A binder at this site on bacterial acylphosphatase faces a mixed chemical problem. A helix runs beside a β-strand, presenting backbone groups, hydrophobic side chains and acidic residues close together, and any polar group that gets buried needs a partner to replace water. The binder here is a nanobody. All structures are computed, and changes in binding reflect a model's assessment of each interface rather than measurements.

Target: MIKAMHFLITGLVQGVGFRYATREKAQQLGICGWVKNRADGRVELWAEGNAVALDQLTIWLQQGPPAARVDHVTIERADIKQYTEFQIKELT

Starting nanobody: QLQLVESGGGLVQAGGSMRLSCAASGTISSYWMGWHRQAPGKQRELVAKILNRATIYDDSVKGRFTISRDNTKNTVYLQMNSLKVEDTAVYYCAATLPQDLDVEYWGQGTQVTVSS

The predicted pose of the binder on its target:
């Protein structure tokens, strides 16, 4: 069963390759959605996948790419939007 | 076998605060530790859970409740602020292994009653 989760990543997480690494990991796990930088310095992502894939992503996000320092991962359940790929979104 | 013992429940006025504690009989660092609640006539539902630095909150408690853990004391806490009458329930501590869909261990529950 596909679930949707919304994530906010706090720490030194921008300018360290976080979004690209997240897309790579999401694609490996078969997760669809998006990731973006926020103006407040956090990374925000939306992930749709099965429970196993979402837990594996959650564990990975607590570490991130080598240059990142992840201090906290905030997760909320979300309603499915039926994304068909995983995209890096630009700030608007 | 991990045993979970809740404490800190009781009666509180609406708008008030309460802190629940869950003492575990062993190491909790590898578990999703969480709080569920069951209101009268309702199904047991997730309130919050924590795995290391990752937290999940139900929308109804976001901004009001904070889950935390102390791995050296094998204890999980739920700080509940701005309590509402609809928060009245039995609160259960729970431990779930990562990638597991079912709670592996439950506590006995502690009653939280919020009066208007």
């Amino acid at each position: 069963m596909i679930k949707a989760m919304h994530f906010l990543i706090t720490g030194l997480v921008q300018g360290v390759g976080f979004r690209y690494a997240t897309r790579e990991k999401a694609q490996q796990l078969g997760i669809c959605g998006w990731v973006k930088n926020r103006a407040d310095g956090r990374v925000e992502l939306w992930a749709e996948g099965n429970a196993v894939a979402l837990d594996q992503l959650t564990i990975w996000l607590q570490q991130g790419p080598p240059a990142a320092r992840v201090d906290h991962v905030t997760i909320e359940r979300a309603d499915i939007k039926q994304y068909t790929e995983f995209q890096i979104k630009e700030l608007t | 076998q991990l045993q979970l013992v809740e404490s800190g429940g009781g009666l509180v006025q609406a708008g008030g605060s309460m802190r629940l504690s869950c003492a575990a009989s062993g190491t909790i660092s590898s578990y999703w530790m969480g709080w569920h609640r069951q209101a009268p006539g309702k199904q047991r539902e997730l309130v919050a859970k924590i795995l290391n630095r990752a937290t999940i909150y139900d929308d109804s408690v976001k901004g009001r409740f904070t889950i935390s853990r102390d791995n050296t004391k094998n204890t999980v806490y739920l700080q509940m602020n701005s309590l509402k009458v609809e928060d009245t329930a039995v609160y259960y501590c729970a431990a779930t292994l990562p990638q597991d869909l079912d709670v592996e261990y439950w506590g006995q529950g502690t009653q939280v009653t919020v009066s208007s």

Numbering is sequential along each chain, not by an antibody scheme. Every substitution is in the binder and is compared with the current lead, initially the starting nanobody.

## R53A

Problem: R53, in CDR2, hydrogen-bonds with target Q62, V70, H72 and V73 and rests against D71. Hypothetically, would R53A make binding worse or better?

Solution: Worse, by prediction. No reliable pose emerges, but alanine cannot reach the target's backbone as arginine's side chain does, which may explain the loss.

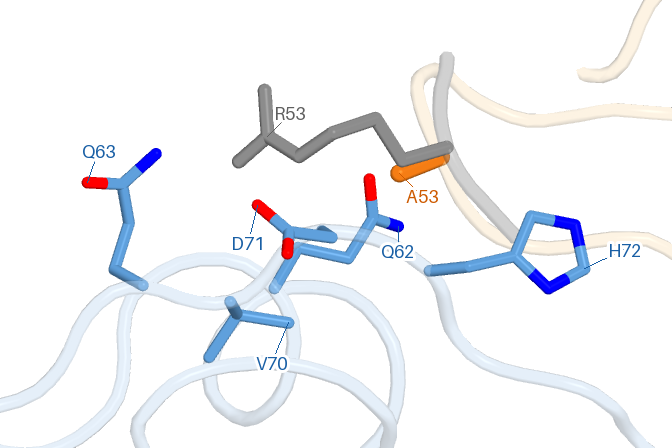
R53A, with the old side chain gray, the new one orange, and target Q62, Q63, V70, D71 and H72 blue. Each close-up shows one of several predicted models, with close polar atoms joined by dashes; the description keeps to bonds found in a majority of the models.

## A54L

Problem: A54, in CDR2, sits against target Q62 and V73. Does the A54L variant retain less affinity than the current lead?

Solution: Yes, it is predicted to retain less. Its placement is uncertain; leucine may be too large for the space between helix and strand.

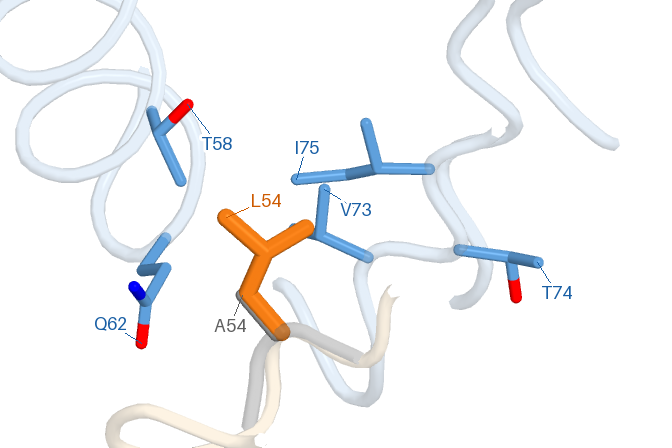
A54L overlaid on the earlier pose, near target T58, Q62 and V73.

## R53K

Problem: R53's side chain bonds to the backbone of target Q62 and V70. True or false: R53K would cost some binding.

Solution: False; it gains predicted binding and becomes the current lead. Lysine keeps arginine's contacts and adds packing against target Q62. Its smaller charged tip may fit more comfortably among the backbone carbonyls.

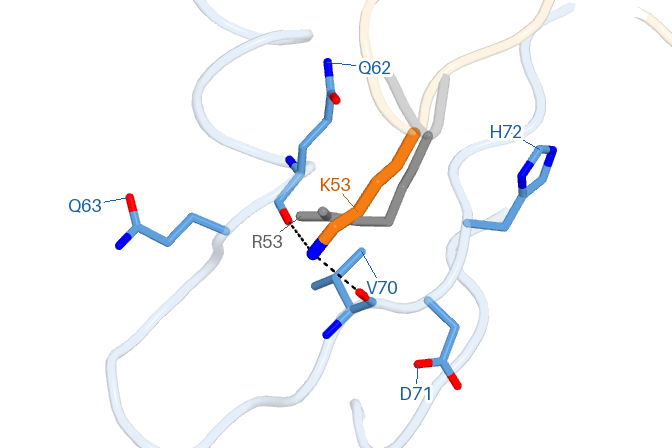
R53K beside target Q62, V70 and D71.

## L51Y

Problem: L51, in CDR2, hydrogen-bonds through its backbone to target Q62. What happens to binding with L51Y?

Solution: Modelled binding gets weaker. There is no trustworthy pose to inspect, though the aromatic ring might crowd the loop.

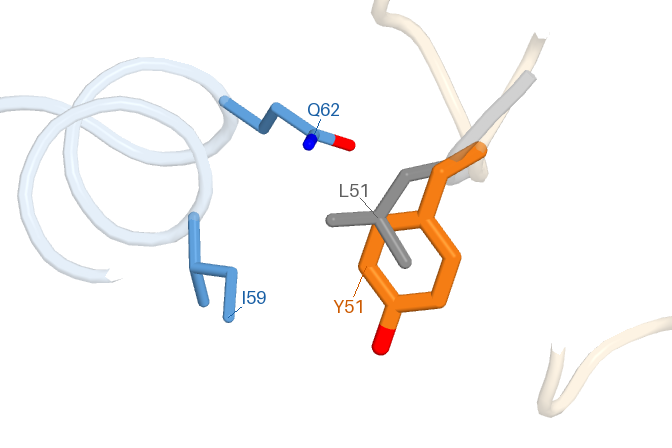
L51Y near target I59 and Q62.

## L51D

Problem: Would L51D, at the same backbone contact with target Q62, make binding worse or better?

Solution: Far worse in the model, which cannot place the nanobody confidently. A charge may be costly where leucine was partly sheltered from water.

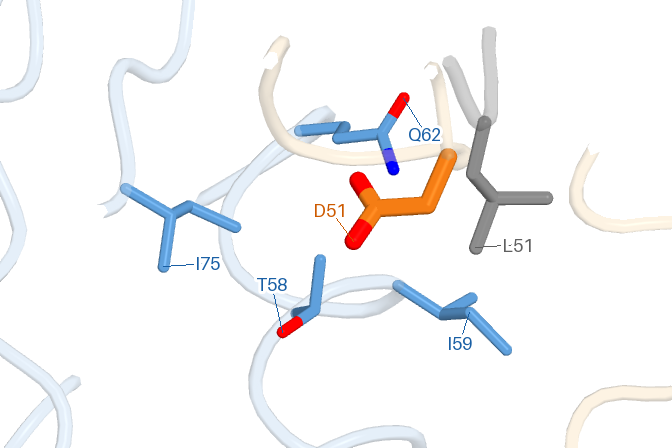
L51D overlaid on the earlier pose, near target T58, I59 and Q62.

## K53T

Problem: K53 reaches the backbone of target Q62 and V70. Does the K53T variant retain less affinity than the current lead?

Solution: Yes, predicted affinity is much lower. The pose is unresolved, but short, branched threonine probably cannot span that distance.

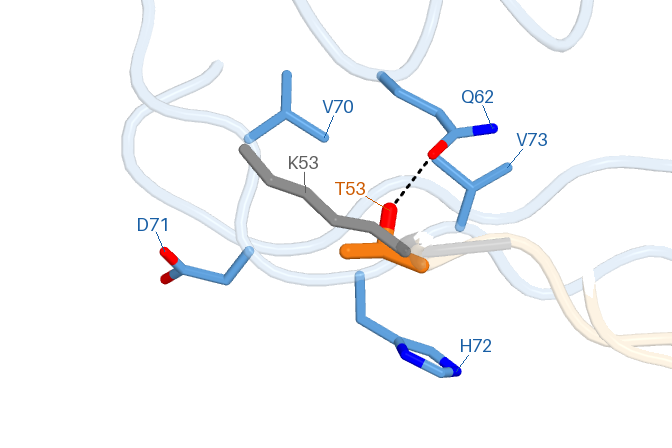
K53T beside target Q62, V70 and V73.

## K53Q

Problem: K53 also lies against target Q62 and D71. True or false: K53Q would cost some binding.

Solution: True, much of the computed binding is lost, and no dependable pose remains. Glutamine is fairly long and donates hydrogen bonds, so the missing positive charge may matter.

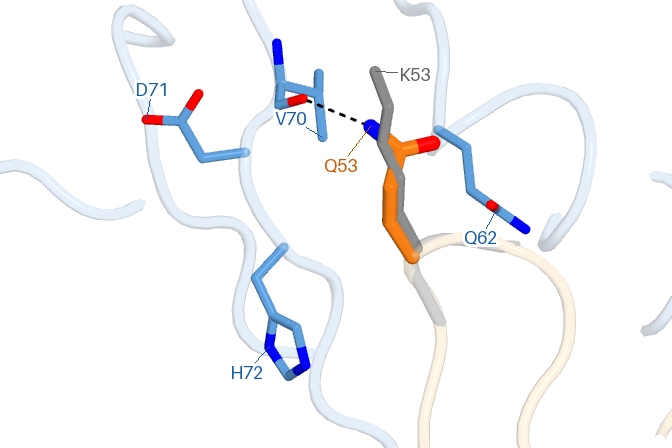
K53Q beside target Q62, V70 and D71.

## T55S

Problem: T55, in CDR2, pairs with the backbone of target V73 and I75, and both touches and hydrogen-bonds to H72. What happens with T55S?

Solution: Predicted binding weakens. Serine keeps the hydrogen bonds but loses the packing against target H72, suggesting that threonine's methyl group contributes.

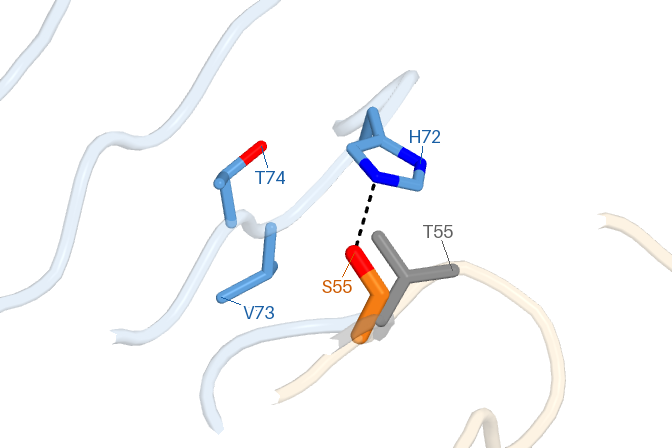
T55S beside target H72, V73 and T74.

## L51I

Problem: L51 meets target Q62 through its backbone. Hypothetically, would L51I make binding worse or better?

Solution: Neither; the prediction is about the same, and L51 stays. Isoleucine preserves the backbone bond, and its similar size and hydrophobicity apparently serve equally well.

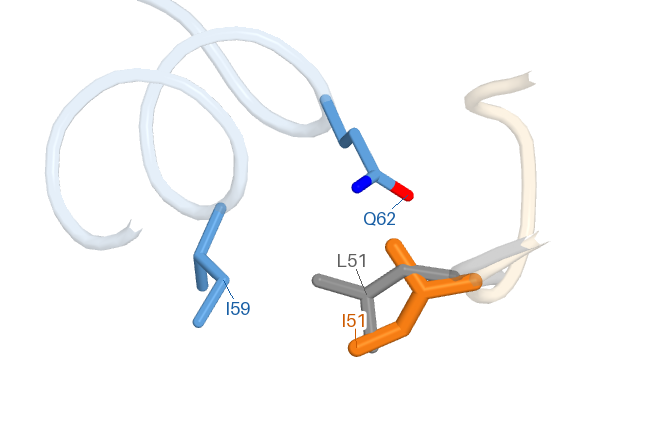
L51I near target I59 and Q62.

## K53Y

Problem: K53 links target Q62 on the helix with V70 on the strand. Does the K53Y variant retain less affinity than the current lead?

Solution: Yes, far less is expected. The model settles on no clear pose; a rigid, neutral ring seems a poor replacement for a flexible cation.

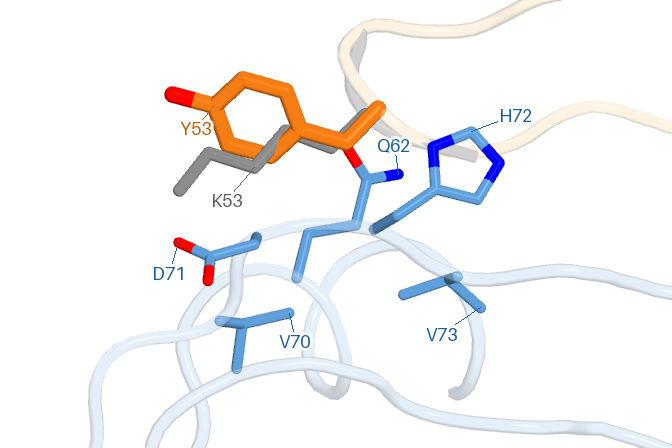
K53Y beside target Q62, V70 and H72.

## I56L

Problem: I56, in CDR2, leans on target I75. True or false: I56L would cost some binding.

Solution: False; predicted binding rises greatly, making this the current lead. Leucine touches target M5 as well as I75. Moving the branch farther from the backbone may suit this hydrophobic patch.

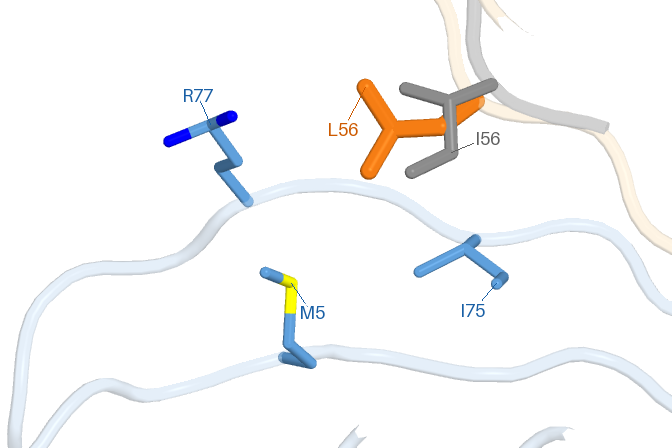
I56L near target M5, I75 and R77.

## T96R

Problem: T96, in CDR3, makes no consistent contact with the target. What happens if we go with T96R?

Solution: Modelled binding improves greatly, and the substitution is kept. Arginine forms a salt bridge with target D55, while binder P98 and L101 gain contacts with target D55 and V52, respectively. The charge pair plausibly draws CDR3 against the helix.

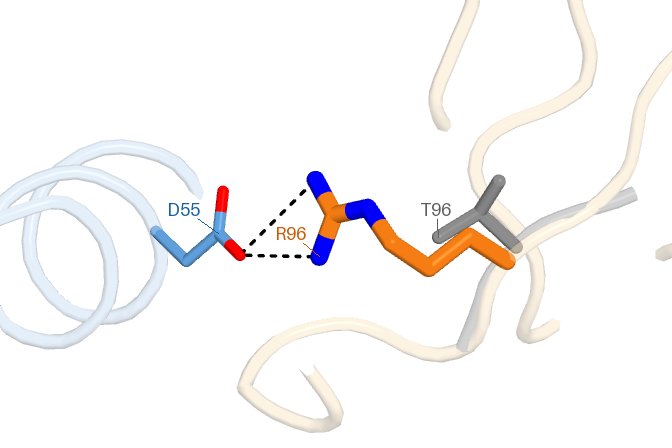
T96R beside target D55.

## Q99G

Problem: Q99, in CDR3, touches target V52 and Q56, hydrogen-bonding to Q56 and, through its backbone, to D55. Would Q99G make binding worse or better?

Solution: Better, by prediction, and this variant becomes the current lead. Only the backbone bond to target D55 remains, so the contacts do not explain the gain. Glycine may let the loop bend more easily.

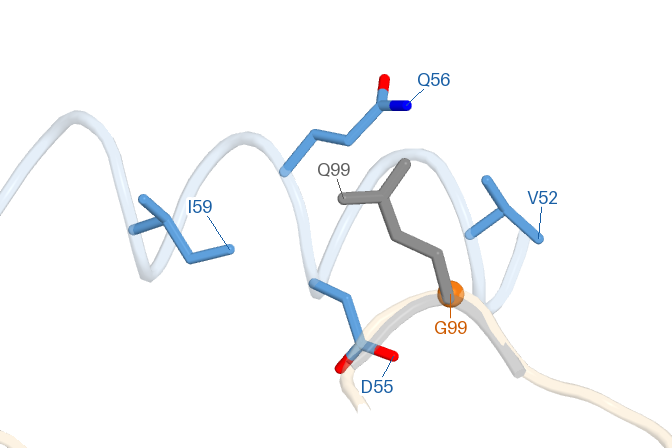
Q99G near target V52, D55 and Q56.

## P98N

Problem: P98, in CDR3, rests on target D55 and I59. Does the P98N variant retain less affinity than the current lead?

Solution: Yes, far less in the model. Asparagine keeps the contact with target D55 but loses I59, which binder L51 now touches, and binder L101 shifts from target V52 to A51. Proline's ring probably both supplies packing and holds the loop's shape.

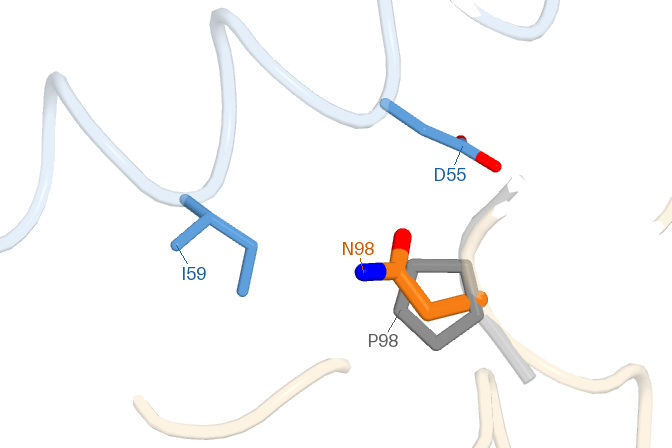
P98N beside target D55 and I59.

## G99L

Problem: G99 bonds through its backbone to target D55. True or false: G99L would cost some binding.

Solution: True, predicted binding falls. Leucine keeps that bond and adds packing against target D55 and Q56, but binder P98 loses contact with the helix. Bulk here may displace a more useful neighbor.

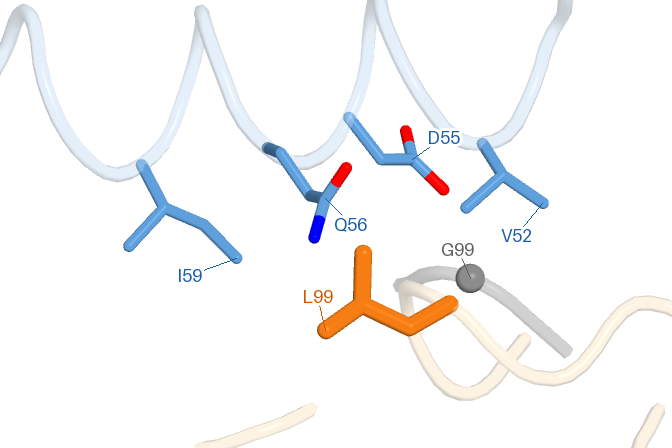
G99L near target D55, Q56 and I59.

## L56Y

Problem: In the current lead, L56 touches only target I75. What happens with L56Y?

Solution: Computed binding is roughly unchanged, so leucine stays. Tyrosine spreads across target I75, E76 and R77, but binder D58 loses its salt bridge to R77. The two effects may cancel.

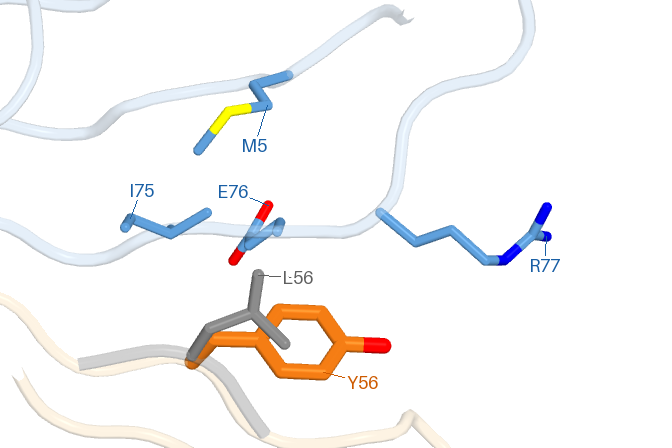
L56Y beside target I75, E76 and R77.

## A54I

Problem: A54 now nestles against target V73. Hypothetically, would A54I make binding worse or better?

Solution: Far worse, the model predicts, with no convincing pose. As with leucine here, extra bulk probably keeps CDR2 from approaching the strand.

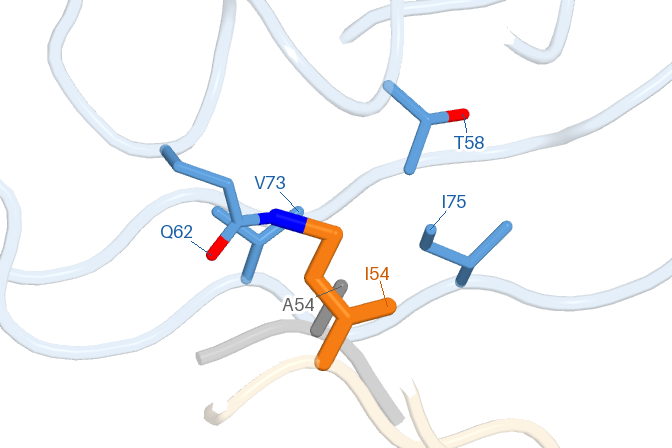
A54I near target T58, Q62, V73 and I75.

## What this target wants

The best design overall carries R53K, I56L, T96R and Q99G. Its predicted binding is far better than the starting nanobody's, and its interface is modelled with confidence.

Final nanobody: QLQLVESGGGLVQAGGSMRLSCAASGTISSYWMGWHRQAPGKQRELVAKILNKATLYDDSVKGRFTISRDNTKNTVYLQMNSLKVEDTAVYYCAARLPGDLDVEYWGQGTQVTVSS

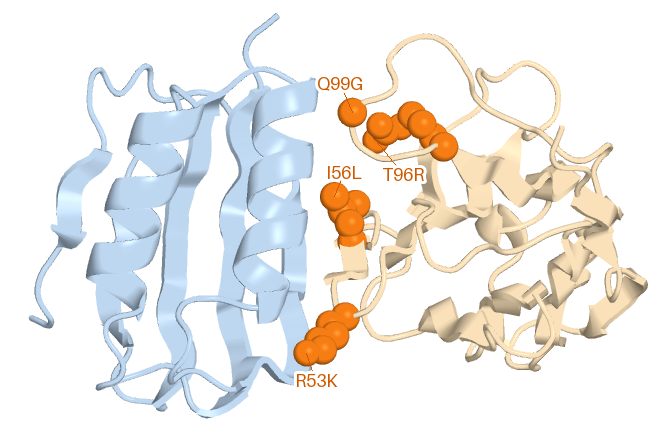
The final complex, with the target pale blue, the binder pale orange, and side chains that differ from the start as orange spheres.

Along the target's strand, the predictions favor backbone pairing through binder positions 53 and 55. They prefer a long cation at 53, lysine above arginine, with small alanine at 54 and threonine at 55. Leucine suits 56, although tyrosine does about as well, and either leucine or isoleucine suits 51. Binder D58 and K62 pair with target R77 and E76, respectively, but their contributions are untested.

Along the helix, the predictions favor surrounding target D55 with arginine at binder position 96, proline at 98 and glycine's backbone at 99. Binder W32 also hydrogen-bonds to that aspartate, and binder L101 covers target V52.

The predictions disfavor neutral residues at binder position 53, bulk at 54 or 99, aspartate or tyrosine at 51, serine at 55 and asparagine at 98.